User: The target is the bacterial repressor LexA: MKGLTKRQREVLEFIRDTVQSGGIPPTLREICDHFGFRSVKAASDHVAALRRKGFLVNKSHQARALQLVSPLQKHRKPTRDIPVFGSIPAGPPDECLQEAEGCLTIDVGTLGFKPGPRTFAVRVRGDSMIGRHICDGDLVVLEHGRTPRNGDVVAALIDNESTLKTYVHEKGKKPYLKAENPRYSKTYPAEELVIQGVMVALIRKTR
The starting minibinder is: EEEEREERRRMRKEAWKEMSKMFDEFEEDYEKELKERKEENEDEDEEEIEEEVNRYFAKEFYRFFEEIRERFGIRFYVQ

In silico complex, binder last:
Amino acid sequence: MKGLTKRQREVLEFIRDTVQSGGIPPTLREICDHFGFRSVKAASDHVAALRRKGFLVNKSHQARALQLVSPLQKHRKPTRDIPVFGSIPAGPPDECLQEAEGCLTIDVGTLGFKPGPRTFAVRVRGDSMIGRHICDGDLVVLEHGRTPRNGDVVAALIDNESTLKTYVHEKGKKPYLKAENPRYSKTYPAEELVIQGVMVALIRKTR
Amino acid sequence: EEEEREERRRMRKEAWKEMSKMFDEFEEDYEKELKERKEENEDEDEEEIEEEVNRYFAKEFYRFFEEIRERFGIRFYVQ
């Protein structure tokens, strides 16, 4: 480690090991206990030195405020997590989707927008939208509370089931929903339905 | 039979009401946390702060989704 004393390197390594094993950084008291420091201030001084040298950042107002800064993080493209509603994989666990943690992690540049607090994902079942190339097993990313525009795909409650439909709003007419599959011809007045979200992305694995 | 199907439909409707309400509550907390962190850490990269706040709240949303699934005994997917 460039620019670190031996003790500072040891403290940084302990912080890294704790995050790797437990997923959260140690408290100052845990650092103090591990290294046998006489006081929490001694641990605080080491942490402050690591922070000044760019190896740690401080998260305000949290009991575990320390966060590692790695060289890779400084040059990495930003990512976001999108929570996935209760889908059950039809096949083997998907390594590209973090279903064990219940979230999808994806690069913002690849996604093309920044997910917010109203962004979530749901698995597709069925073929009502095959004409829009939305297939069984796809993961659709939805935004709750977004006003649909003509041509958008939306998730709506129809007979209290979540279904995907195309939102149609022609000038001077009331909006309605339709399927994108020739086998389905029924339309639904959109103003009478709960629209759960507007589709903003589609994710499909090919393996 | 028919009564069980009606009960499941009712439970899906109620589950969505809970989830819609939670979106509003979490958005308030998300925006507050984001604002506070940006104000207290002016020399931190704003993009990194946004990433950290998003990651925390996405996990909280997922935990809430699981609570709803267990409480109402239903699975969420779109058809």

Expert: All the structures and binding outcomes here are computed predictions, not measurements.

User: The first trial is E52→Y + A58→M + Q79→E. On binder helix 2, E52 has no lasting contact and A58 touches target D81. In the tail, Q79 bonds through its backbone to target S128, S162 and L164. Does binding improve?

Expert: No, predicted binding declines. M58 adds target I82, P83 and C103, and Y52 stays unengaged. E79 lies near target E161, so repulsion may contribute, though no replacement is isolated.

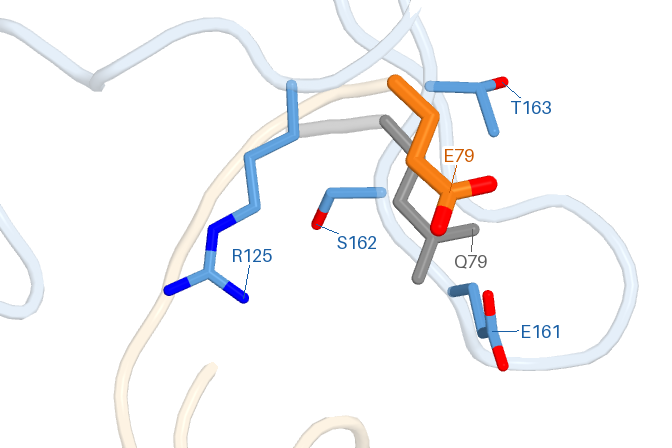
Q79→E beside target R125, E161, S162 and T163, with the old side chain gray, the new one orange and target residues blue. Each close-up shows one of several predicted models, with close polar atoms joined by dashes; the discussion ignores those that don't recur across predictions.

User: Tail residue Y77 rests against target R125. Is binding preserved with Y77→M?

Expert: No, it is predicted to weaken. The binder shifts, and M77 meets target E161 and S162 instead. Losing the R125 contact may unsettle the tail.

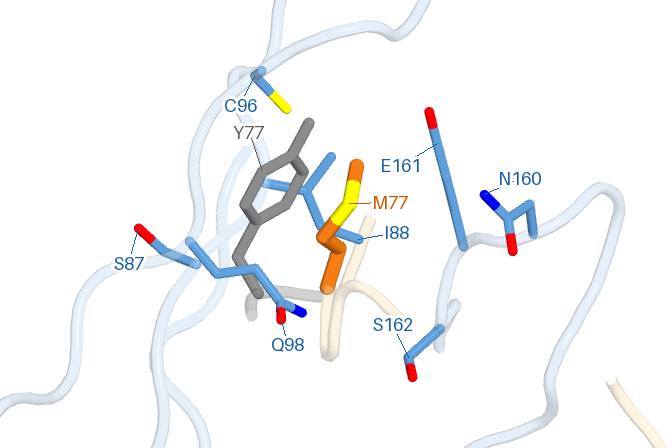
Y77→M with target S87, I88, E161 and S162.

User: F65, on helix 2, touches target P83, F85 and F120. Does F65→Y cost anything?

Expert: No, it gains predicted binding and gives the best design so far. Y65 keeps target F85 and hydrogen-bonds to the backbone of G86. The added hydroxyl probably anchors the ring beside this target loop.

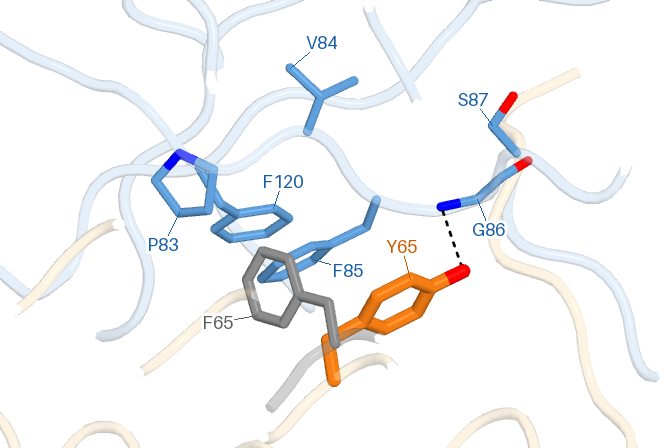
F65→Y with target P83, F85, G86 and F120.

User: Next is R9→L + E51→N + F76→Y. R9, on helix 1, touches target N160; E51, on helix 2, engages target R76 and T79; tail residue F76 pairs backbones with target G86. Is this better than the best design so far?

Expert: No, predicted binding is on a par, so Y65 alone carries forward. In a shifted pose, L9 keeps target N160, N51 bonds to R80, and Y76 bonds to S162 and Q196. These bonds may merely offset those lost.

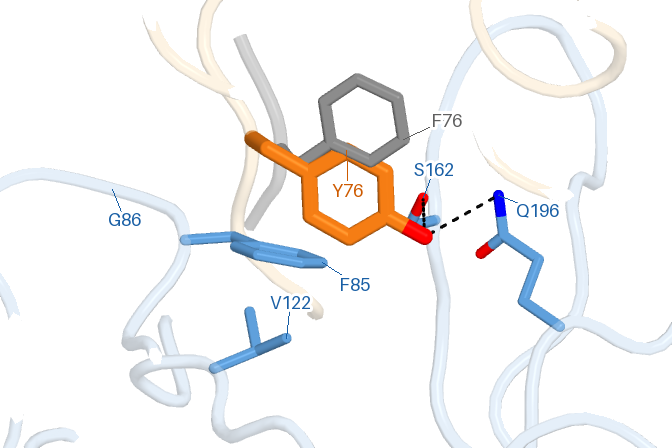
F76→Y with target F85, G86, S162 and Q196.

User: Tail residue V78 nestles among target V122, V124, S162 and L164, pairing backbones with R123 and R125. Does binding survive V78→S?

Expert: Yes, it is essentially preserved in the prediction, though the replacement is not kept. The binder moves, and S78 only grazes target R125 and E161. A new backbone pairing between binder F76 and target S162 may compensate.

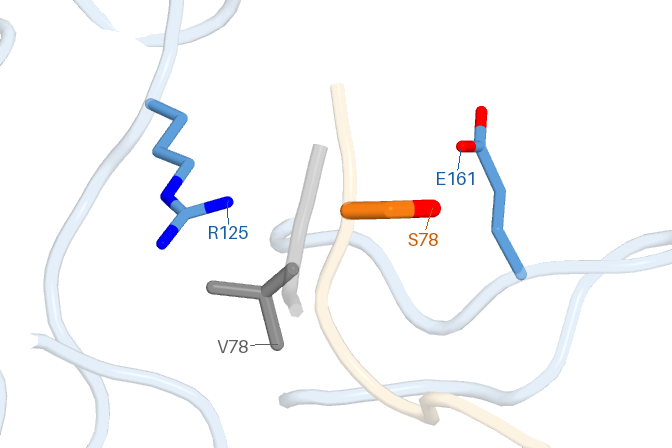
V78→S with target R125 and E161, the old binder overlaid on the new pose.

User: Y62, on helix 2, contacts target V84, E101 and G102. Is there a cost to Y62→M?

Expert: No cost; predicted binding holds, and the best design so far stands. M62 lies along target P83, V84, F85, G102 and C103, suggesting that a flexible nonpolar chain can substitute for the ring.

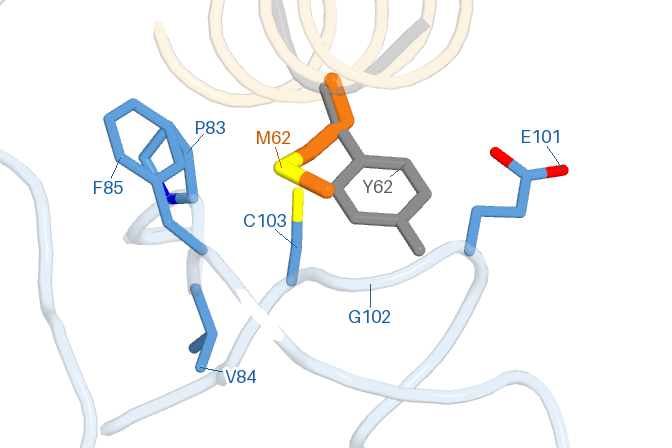
Y62→M with target P83, V84, F85, E101, G102 and C103, the old binder overlaid on the new pose.

User: Consider F23→H + F76→M + V78→T. F23, on helix 1, sits against target R118, F120 and H144, while F76 and V78 pair with the target's backbone. Does binding improve?

Expert: No, predicted binding falls sharply. The pose changes, both pairings disappear, and H23 loses target F120. M76 touches target F85 and S162, and T78 only L164. Disturbing helix and tail together may be too much.

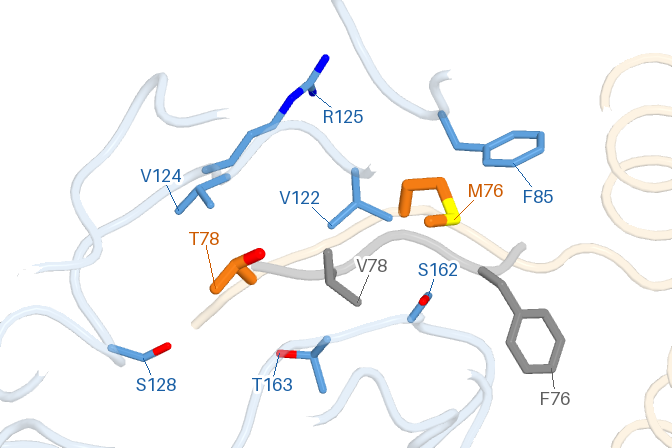
V78→T + F76→M with target F85, V122, V124, R125 and S162.

User: What about F23→T + D24→Y + Y77→I? F23 touches target R118, F120 and H144, its neighbor D24 forms a salt bridge with R118, and Y77 meets target R125. Is binding preserved?

Expert: No, it is predicted to be far weaker. The binder shifts, T23 loses target F120, Y24 touches R118 without the charge pairing, and I77 leaves R125. Any of these losses could contribute.

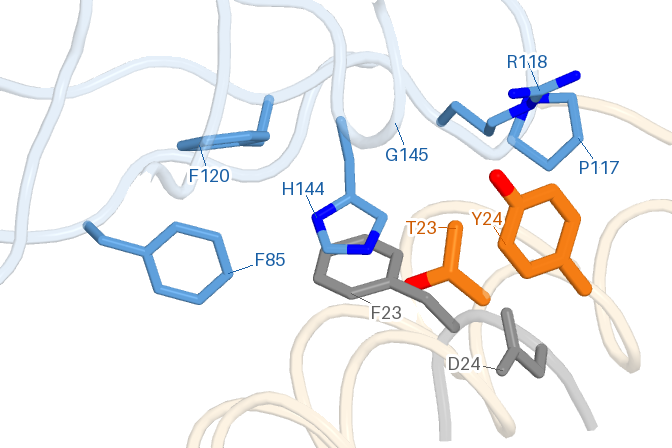
F23→T + D24→Y with target R118, F120 and H144.

User: N54, on helix 2, touches target R80 and bonds to the backbone of D81. Does N54→Y cost binding?

Expert: Yes, predicted binding drops. Y54 keeps both interactions and adds target P115 and G116, while binder W16 loses target H144. The contacts offer no clear explanation.

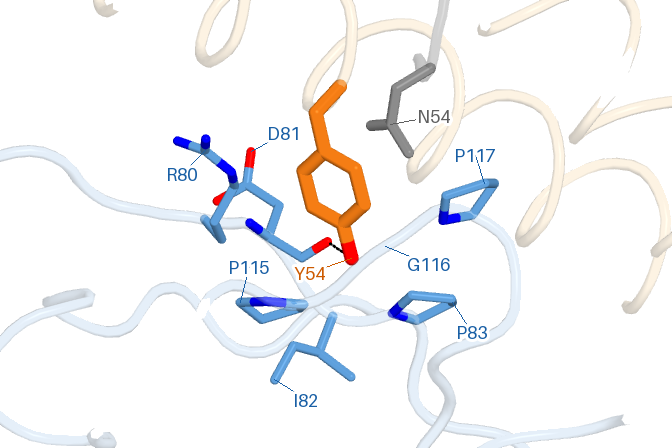
N54→Y with target R80, D81, P115 and G116.

User: Now F23→I + R75→E + Q79→H. F23 contacts target R118, F120 and H144, tail residue R75 skims target G86 and I88, and Q79 makes its backbone bonds. Is binding any better?

Expert: No, the prediction is about level, and none is kept. I23 loses target F120 and E75 has no lasting partner. H79 retains the backbone bonds and adds a hydrogen bond to target E161, perhaps compensating.

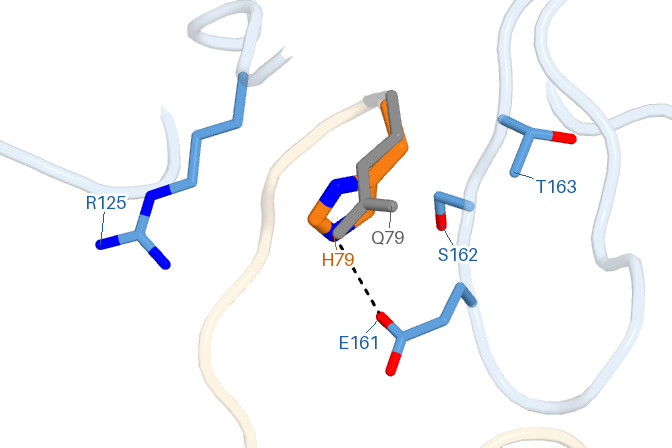
Q79→H with target R125, E161, S162 and T163.

User: Take F61→A + Y77→N + V78→A. F61, on helix 2, only brushes target P117, Y77 meets target R125, and V78 sits by target V122 and L164. Is binding preserved?

Expert: Preserved and improved, by prediction; all three join Y65 in the best design so far. A61 touches target P83. N77 keeps target R125 and bonds to the backbone of S87, while A78 retains V122, L164 and the backbone pairing. Smaller residues may seat the tail better, but the credit cannot be divided.

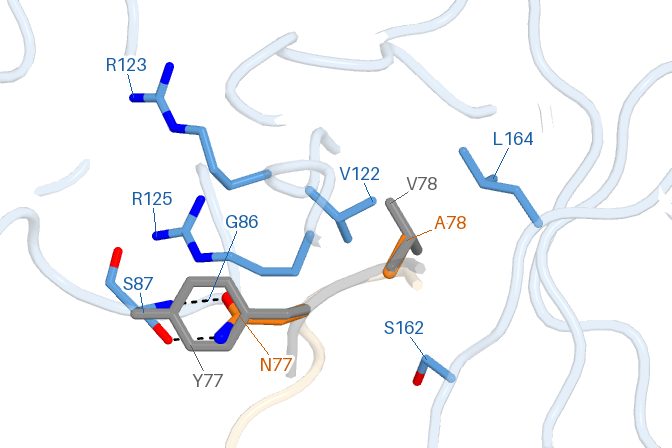
V78→A + Y77→N with target S87, V122, R123, R125 and L164.

User: Next comes R12→M + N54→L + Q79→Y. R12, on helix 1, touches target L157 and E161 and bonds to N160. N54 bonds to target D81, and Q79 to S128, S162 and L164. Is anything lost?

Expert: Predicted binding holds, without displacing the best design so far. M12 and L54 lose their hydrogen bonds, and Y79 its bond to target L164. New contacts may balance this: L54 reaches target P115 through P117, and Y79 meets R125 and E161.

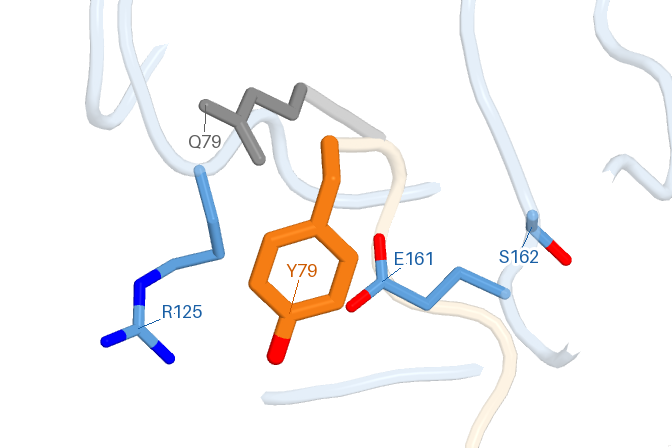
Q79→Y with target R125, E161 and S162.

User: F23 now touches target F85, R118, F120 and H144. Does F23→I alone improve binding?

Expert: No, predicted binding declines steeply. I23 loses target F85 and F120, and the binder shifts, breaking helix 1's bonds to target N160. The ring probably helps seat this helix. I23 was tolerated earlier with different accompanying residues, so context appears to matter.

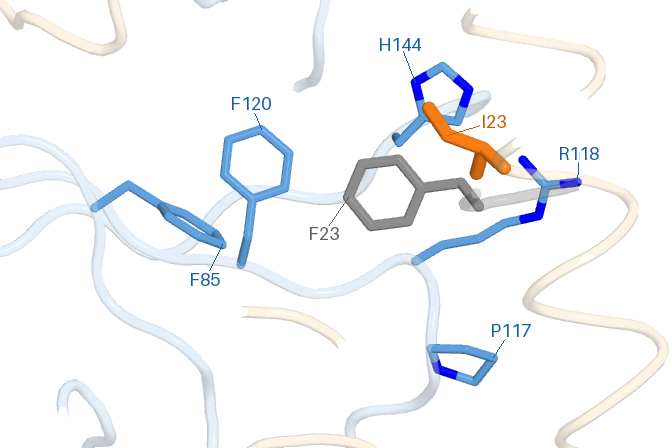
F23→I with target F85, R118, F120 and H144.

User: R75 now lies against target G86. Is binding preserved with R75→Y?

Expert: No, the predicted loss is large. Y75 moves to target L157 and Q196, and the shifted binder loses its bonds to target N160. Since E75 was tolerated in combination, the ring's relocation is a likelier cause than the missing positive charge.

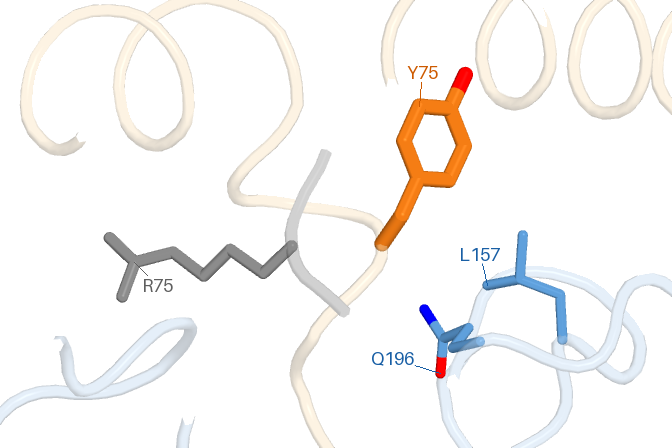
R75→Y with target L157 and Q196, the old binder overlaid on the new pose.

User: N54 still touches target R80 and bonds to D81. Does N54→L alone cost anything?

Expert: No, predicted binding is about the same, and N54 stays. L54 trades the bond for contact with target P115, G116 and P117. That bond seems dispensable, and leucine may fit where tyrosine is too bulky.

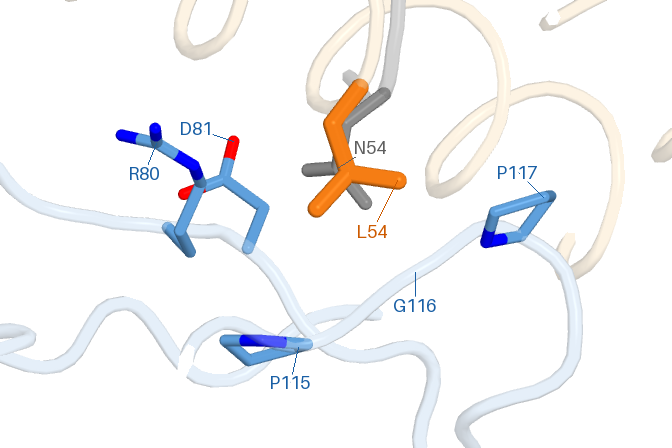
N54→L with target R80, D81, P115, G116 and P117.

User: Which design is best overall, and what does this target want?

Expert: The best carries F61→A + F65→Y + Y77→N + V78→A and is predicted to bind better than the start: EEEEREERRRMRKEAWKEMSKMFDEFEEDYEKELKERKEENEDEDEEEIEEEVNRYFAKEAYRFYEEIRERFGIRFNAQ

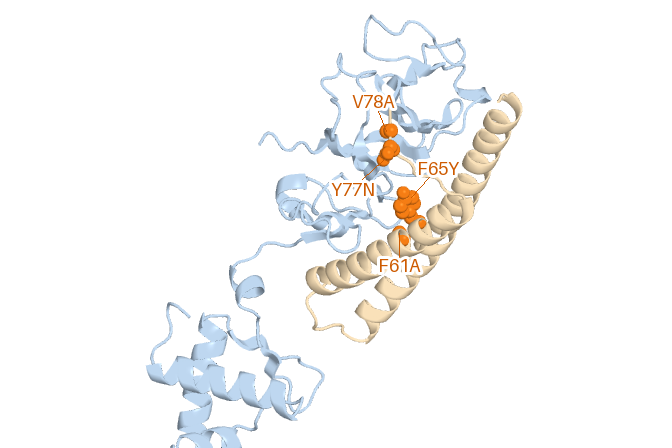
The final complex, with the target pale blue, the binder pale orange and changed side chains as orange spheres.

On binder helix 1, the predictions favor aromatic F23 against target F85 and F120. W16 sits alongside, and acidic D24 and E27 pair with target R118. On helix 2, they favor Y65, whose hydroxyl can reach the backbone of target G86. Binder E47 and E50 complement target R80 and K114, though neither was varied. Position 62 accepts tyrosine or methionine, and 54 asparagine or leucine.

In the tail, the predictions favor polar N77 and small A78, tested only together with A61. Positions 78 and 79 pair backbones with target R123, R125, S162 and L164.

They argue against replacing the ring at 23, tyrosine at 54 or 75, methionine at 77 and, less certainly, an acidic residue at 79 beside target E161. Extra contacts alone do not ensure better predicted binding, and both improvements leave the binder's pose in place.